User: The target is UPF0102 protein KHW56_06805 from Bacillota, possibly just one domain of it: MNALGRFGEDHAARWLQESGCTVLERGWRFGHGEIDLIILDGEDLAFVEVKTRSPDYLVRPAEAVGPAKRRKLIETALYYTMEHPEYSGYQPRFDVMEIVAQPADGSWSILEQTYWKGAFDVNGSL

The starting design is a 69-residue minibinder: GPKPDVLVKIRPLAPGSENFEMVEYERDDAGRLRVAATWRLAADMRDTVDRYLAPLRERYPGLEVEEIR

Predicted complex (target, then binder):
């Protein structure tokens, strides 16, 4: 993960904590799957994909999480719940956080942020 | 309270769909079944579900898995 992506994930984790969520995991891996963030949001156990990019992008990647990625994320989430029975009773949810950031003063400055709760399921985005 | 029994139901996501949902249930302290989680899954994830269910049965020896048309 590059510096922009690391910044975006760090920001997403802090933003979610400040929004009242509990951040359980960062970069959780099982087999060949990885989930950027795992959080508790009320009665939901949310698996969050963080997408970070610069504003100089000519084509906005508003592309949905593709079918193969969706299946991998859902599979990885199933194994997380198997390993963490303490979260039984929370409803699984798959989210996307989009962050647009640019260089500023030796770090990054956020221009835009959009958080899509329940962004996808097995049938597709939104 | 006592450990709740766990029940899993697997059924089509919609009529005629090859995609399916897996619904996990737990018993509450009053003995009533409550939905613990609902997973919407692609048809080709059935092997993944079977691999998931094996250790779940070990954790909950009374686990019942019901296929619903």
């Amino acid at each position: 993960m590059n510096a922009l992506g690391r910044f975006g994930e760090d920001h997403a984790a802090r933003w979610l904590q400040e929004s009242g969520c509990t951040v359980l995991e960062r970069g959780w891996r099982f087999g060949h799957g990885e989930i950027d963030l795992i959080i508790l949001d009320g009665e939901d156990l949310a698996f969050v994909e963080v997408k970070t990019r610069s504003p100089d992008y000519l084509v906005r990647p508003a592309e949905a999480v593709g079918p193969a990625k969706r299946r991998k994320l859902i599979e990885t989430a199933l194994y997380y719940t198997m390993e963490h029975p303490e979260y039984s009773g929370y409803q699984p949810r798959f989210d996307v956080m989009e962050i647009v950031a640019q260089p500023a003063d030796g770090s990054w400055s956020i221009l835009e942020q959009t958080y899509w709760k329940g962004a996808f399921d097995v049938n597709g985005s939104l | 309270g006592p450990k709740p029994d766990v029940l899993v139901k697997i059924r089509p996501l919609a009529p005629g769909s090859e995609n399916f949902e897996m619904v996990e249930y737990e018993r509450d302290d009053a003995g009533r079944l409550r939905v613990a989680a609902t997973w919407r899954l692609a048809a080709d994830m059935r092997d993944t579900v079977d691999r998931y269910l094996a250790p779940l049965r070990e954790r909950y020896p009374g686990l019942e898995v019901e296929e619903i048309r």

Where do they meet?

Expert: The site includes a helical stretch of the target from Arg70 to Met82, the loop and strand that follow through Phe94, and a loop around Val122. The binder faces it mainly with its third strand and first helix. All structures here are computed, and every effect on binding comes from a calculation on the interface rather than an experiment.

User: Each round makes a substitution in the parent sequence, the best binder so far. What does W39H do?

Expert: It is predicted to be strongly deleterious. Trp39, on the binder's third strand, lies against the target's Ala77, Leu78, Thr81 and Pro92. With histidine there is no reliable model of the complex, so its contacts are unknown. A smaller, more polar ring probably cannot fill this largely nonpolar patch. The parent sequence keeps Trp39.

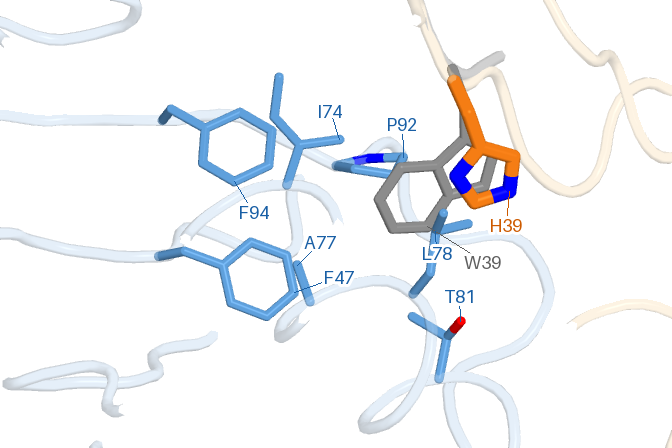
W39H laid onto the parent's pose, with the old side chain in gray, the new one in orange and target residues, including Ala77, Leu78, Thr81 and Pro92, in blue. Only one of the repeated predictions is pictured each time, with dashes for its possible hydrogen bonds; the text goes by what most predictions agree on, which may be fewer bonds.

User: What about Y52F?

Expert: This substitution is predicted to be beneficial. Tyr52, on the binder's first helix, rests on the target's Leu78 and Met82. Phenylalanine keeps both and adds Tyr79, so this greasy surface may suit a ring without a hydroxyl.

Elsewhere, the binder's Ala36 gains a backbone hydrogen bond to target Gly89, and its Trp39 reaches Phe94, while hydrogen bonds to the target's Asn123 and Glu75 disappear. The benefit may therefore involve a wider adjustment. Y52F joins the parent sequence.

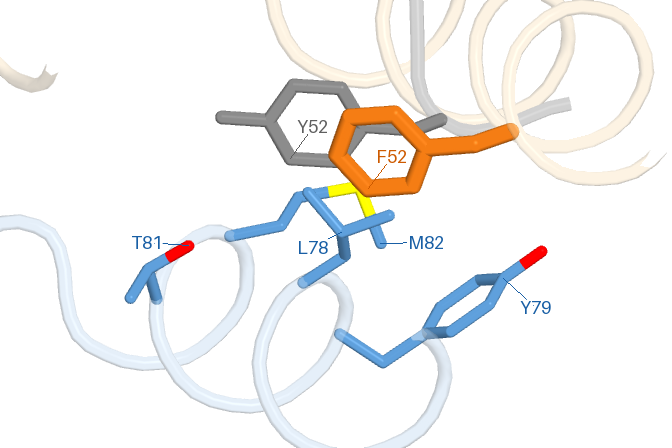
Y52F beside the target's Leu78, Tyr79, Thr81 and Met82.

User: And M45F, on the same helix?

Expert: The prediction is strongly deleterious. The binder's Met45 lies against target Arg71 and Ile74, and phenylalanine touches Arg70 as well. However, the neighboring binder residue Asp44 loses its salt bridge and packing with Arg71, and the binder's Pro55 leaves target Met82. A rigid ring may displace the helix where flexible methionine fits. Met45 stays.

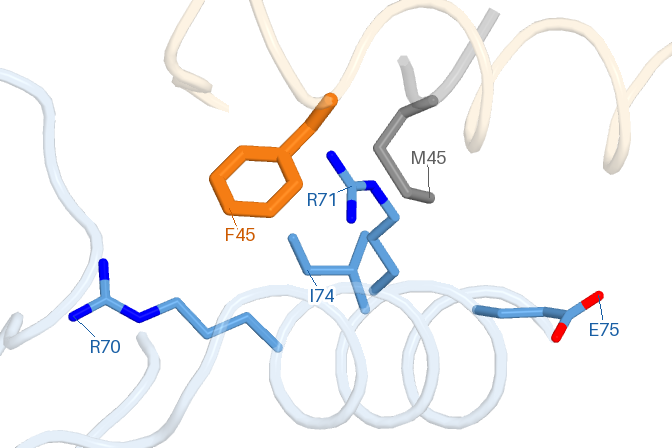
M45F with the target's Arg70, Arg71, Ile74 and Glu75.

User: How does N19L fare?

Expert: It is predicted to be deleterious. Asn19, in a binder loop, touches target Val122, and leucine extends that contact to Asn123. Yet the backbone bond to target Gly89 is lost, as is the packing of binder Phe52 on Tyr79. These distant losses may outweigh the local gain, though their cause is unclear. Asn19 is retained.

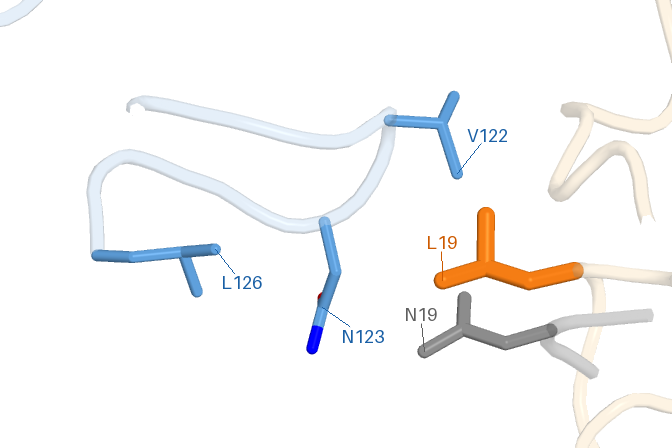
N19L near the target's Val122, Asn123 and Leu126.

User: What happens with P55A?

Expert: A beneficial effect is predicted. Pro55, in the binder's first helix, touches the target's Tyr79 and Met82, whereas alanine touches only Met82, so the contacts do not explain the gain. One possibility is that alanine suits the helix better, since proline lacks the backbone NH needed for a helical hydrogen bond. The parent sequence now carries Y52F+P55A.

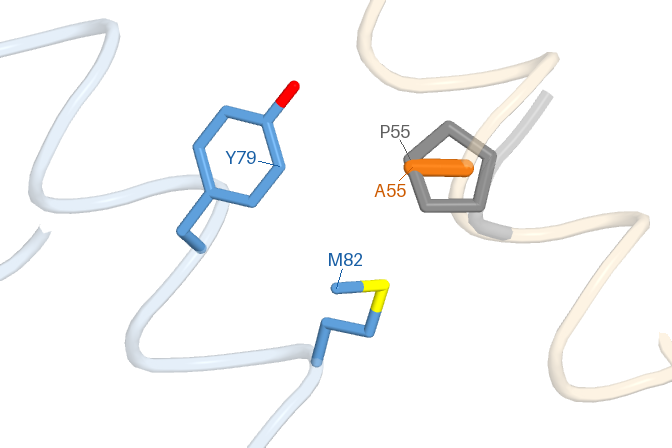
P55A opposite the target's Tyr79 and Met82.

User: What does A37F do?

Expert: It is predicted to be beneficial. From the binder's third strand, Ala37 reaches only target Pro92. Phenylalanine also covers Thr81, Tyr87 and Ser88, spanning the target's helix, loop and strand. The ring probably buries surface that a methyl group leaves open. The parent sequence becomes Y52F+P55A+A37F.

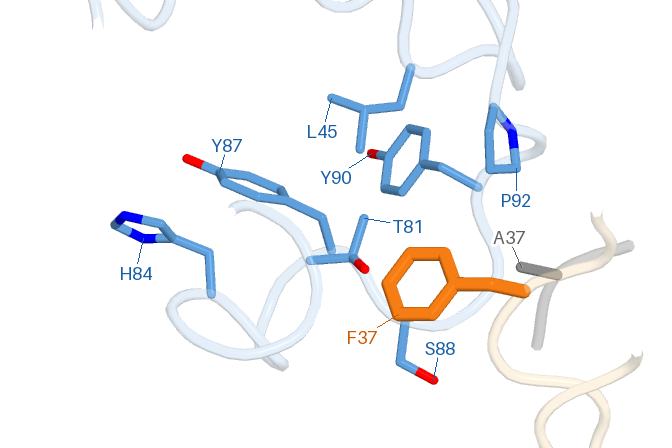
A37F among target residues including Thr81, Tyr87, Ser88 and Pro92.

User: R51E reverses a charge. What follows?

Expert: The reversal is predicted to be neutral. The binder's helical Arg51 forms a salt bridge with target Glu75, and glutamate puts a like charge there instead. That would ordinarily be unfavorable, but water may screen the pair, leaving it with little influence. The parent sequence is unchanged.

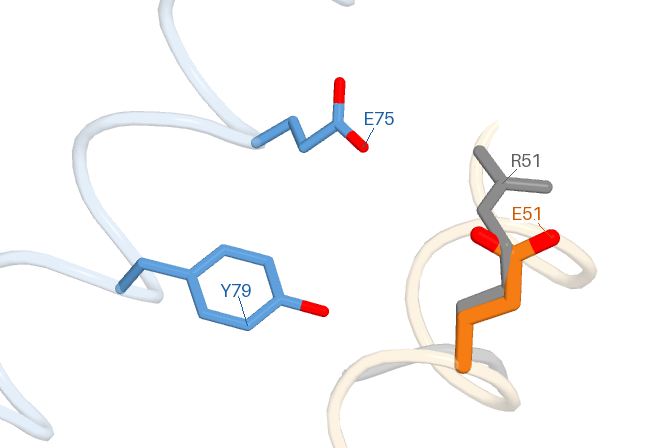
R51E next to the target's Glu75 and Tyr79.

User: And A42W?

Expert: This round also comes out neutral in the prediction. Ala42, in the loop before the binder's first helix, only grazes target Arg70 and Val122. Tryptophan packs against both, along with Ile74, Phe120, Asp121 and Ser125. The broader contact brings no clear gain, perhaps because fitting the ring against partly polar surroundings has its own cost. Ala42 stays.

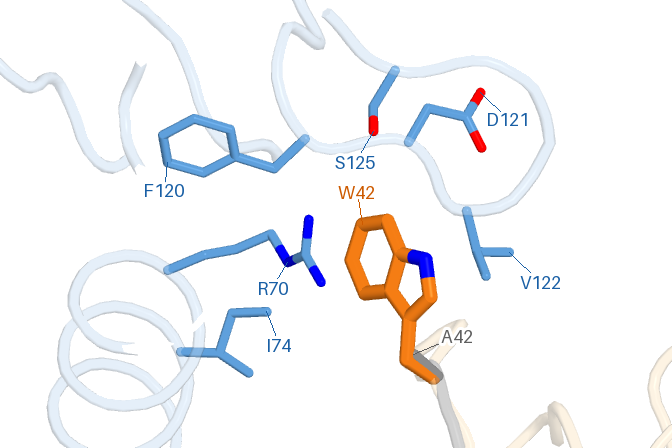
A42W with the target's Arg70, Ile74, Phe120, Asp121, Val122 and Ser125.

User: What about V35A?

Expert: It is predicted to be neutral. Val35, on the binder's third strand, merely brushes the target's Ser88 and Gly89, and alanine still skims Gly89. There seems to be little packing to lose. The substitution is not carried forward.

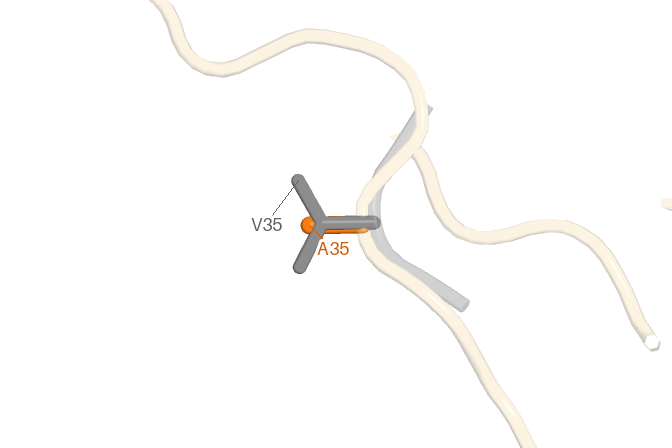
V35A, with no target residue near enough to be drawn.

User: How does A55V compare with the parent sequence?

Expert: The predicted effect is neutral. Valine keeps the binder's contact with target Met82 and regains Tyr79, while binder Arg59 forms a hydrogen bond to the Met82 backbone. Proline also touched Tyr79, so reaching that residue does not appear to be what matters at position 55. Alanine remains.

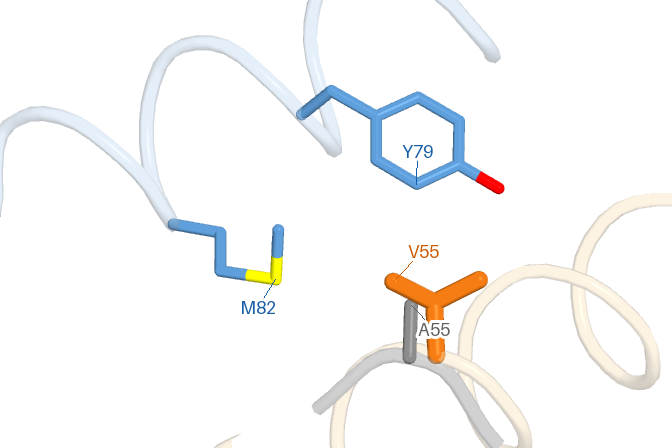
A55V facing the target's Tyr79 and Met82.

User: What does E26A change?

Expert: Overall it is predicted to be neutral. Glu26, on the binder's second strand, hydrogen bonds to target Ser88, while alanine makes no lasting contact. The bond may be worth little, or its loss may be offset as the binder's Ala36 settles against Ser88 and its Arg59 bonds to the Met82 backbone. Glu26 is kept.

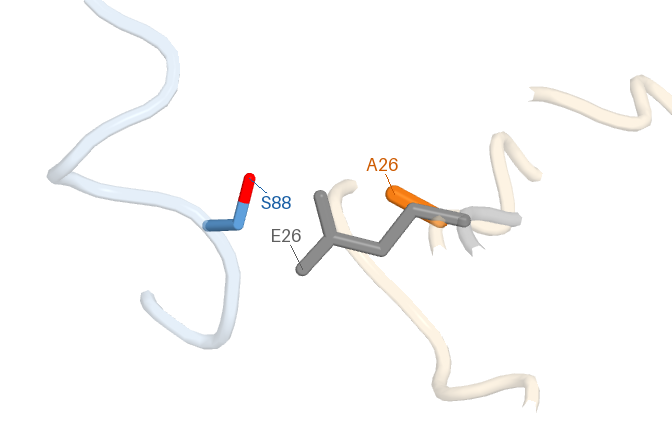
E26A near the target's Ser88.

User: And F37I?

Expert: That substitution is predicted to be deleterious. Isoleucine holds on to the target's Thr81 and Pro92 but loses Tyr87 and Ser88. Together with the alanine result, this suggests that being hydrophobic is not enough at binder position 37, and that the ring's reach to the target loop matters. Phe37 stays.

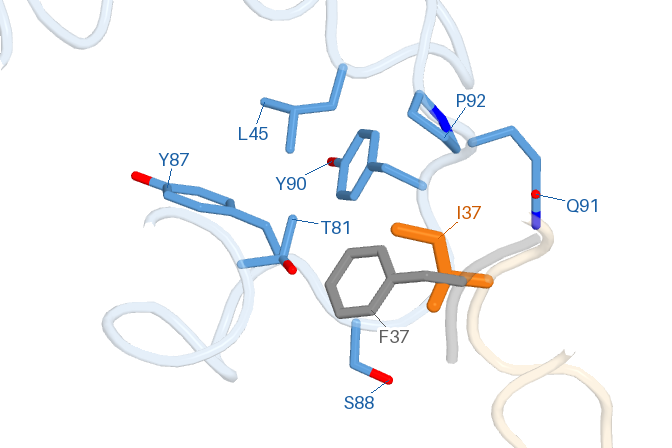
F37I among target residues including Thr81, Tyr87, Ser88 and Pro92.

User: What is the effect of L13V?

Expert: The prediction is neutral. Leu13, in a binder loop, leans on target Val122, which the shorter valine hardly reaches. This peripheral contact seems to contribute little. The parent sequence keeps leucine.

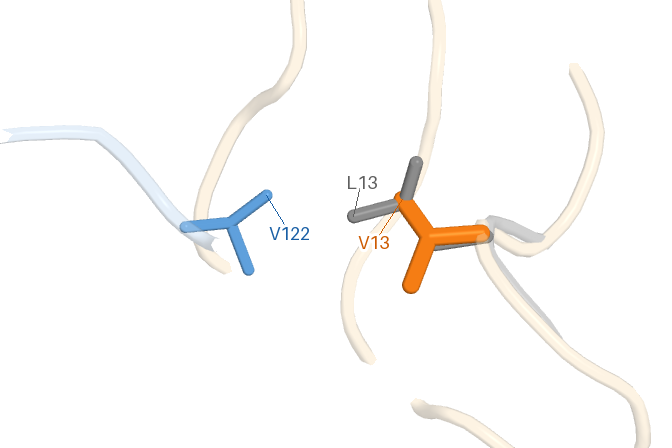
L13V beside the target's Val122.

User: How about Y60W?

Expert: It is predicted to be neutral. Tyr60, in the loop after the binder's first helix, only grazes target Pro85, and tryptophan finds no stable partner. A salt bridge appears elsewhere, between binder Arg40 and target Asp121, without a net benefit. Tyr60 remains.

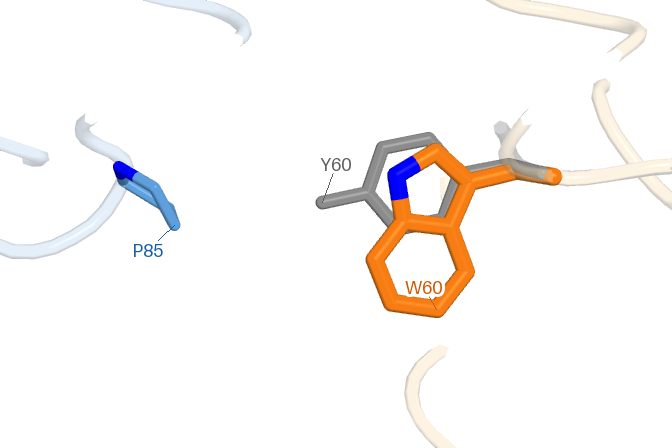
Y60W near the target's Pro85.

User: What happens with F52M?

Expert: A strongly deleterious effect is predicted. The binder's Phe52 covers the target's Leu78, Tyr79 and Met82, but methionine keeps only Leu78 and picks up Glu75. Along the binder helix, Asp44 loses its salt bridge to target Arg71, and Thr48 comes off Glu75. New contacts from binder Val6, Met22 and Glu24 do not compensate.

Since tyrosine and phenylalanine both reach Met82, an aromatic ring here probably helps seat the whole helix. Phe52 is retained.

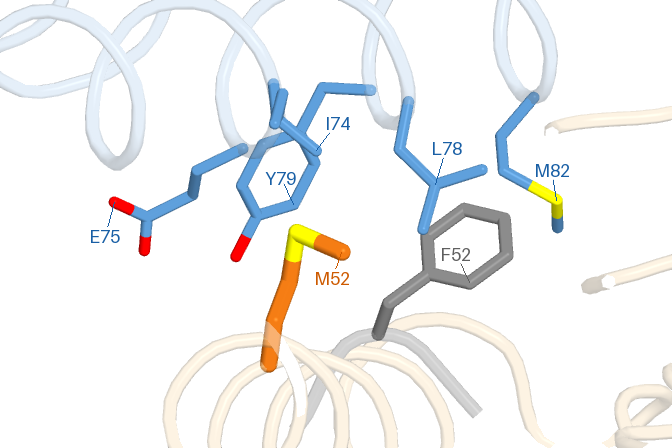
F52M with the target's Ile74, Glu75, Leu78, Tyr79 and Met82.

User: And T38L?

Expert: It is predicted to be neutral. Thr38, on the binder's third strand, has a backbone hydrogen bond with target Gln91, and leucine preserves it. A bond made through the backbone can plausibly tolerate a different side chain. The parent sequence keeps Thr38.

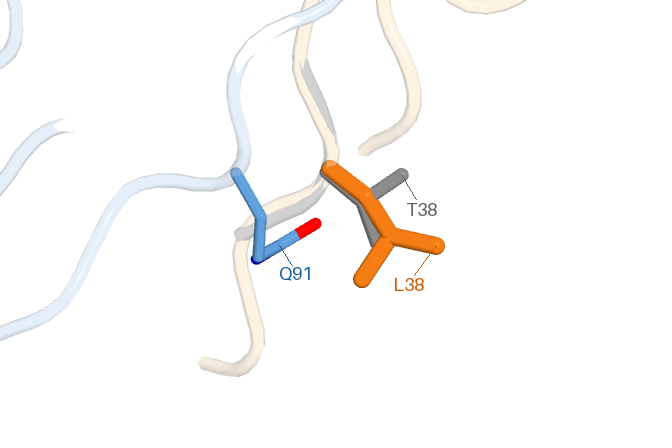
T38L alongside the target's Gln91.

User: Which design comes out best overall?

Expert: The one carrying Y52F+P55A+A37F. Its modelled interface is confident, and it is predicted to bind far better than the starting design.

Its sequence is: GPKPDVLVKIRPLAPGSENFEMVEYERDDAGRLRVAFTWRLAADMRDTVDRFLAALRERYPGLEVEEIR

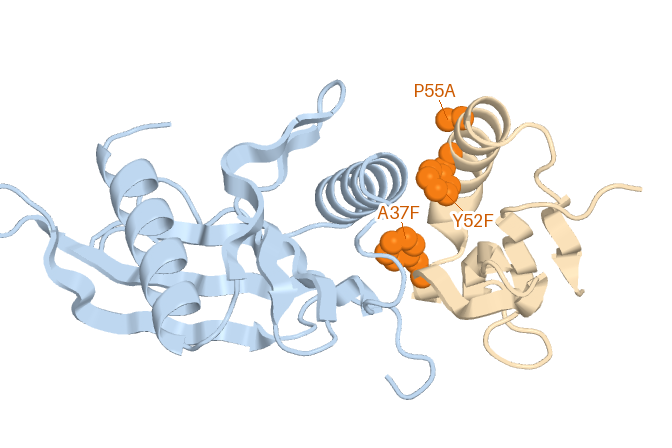
The whole final complex, with the target in pale blue, the binder in pale orange and the side chains that differ from the start as orange spheres.

User: So what does this target want from a binder?

Expert: The predictions favor an aromatic core over the target's helix and the adjoining loop and strand. That means binder Trp39 against Ala77, Leu78, Thr81, Pro92 and Phe94, binder Phe52 across Leu78, Tyr79 and Met82, and binder Phe37 reaching Tyr87 and Ser88.

Around that core, they favor flexible methionine at binder position 45, alanine or valine over proline at 55, and asparagine over leucine at 19. The best model also has backbone hydrogen bonds from binder positions 36 and 38 to target Gly89 and Gln91, and salt bridges from binder Asp44 to Arg70 and Arg71, although no substitution isolates their value.

Binder positions 13, 26, 35, 38, 42, 51 and 60 tolerate the substitutions tried, with no predicted gain. The changes to avoid are histidine at 39, nonaromatic side chains at 37 or 52, and a bulky ring at 45.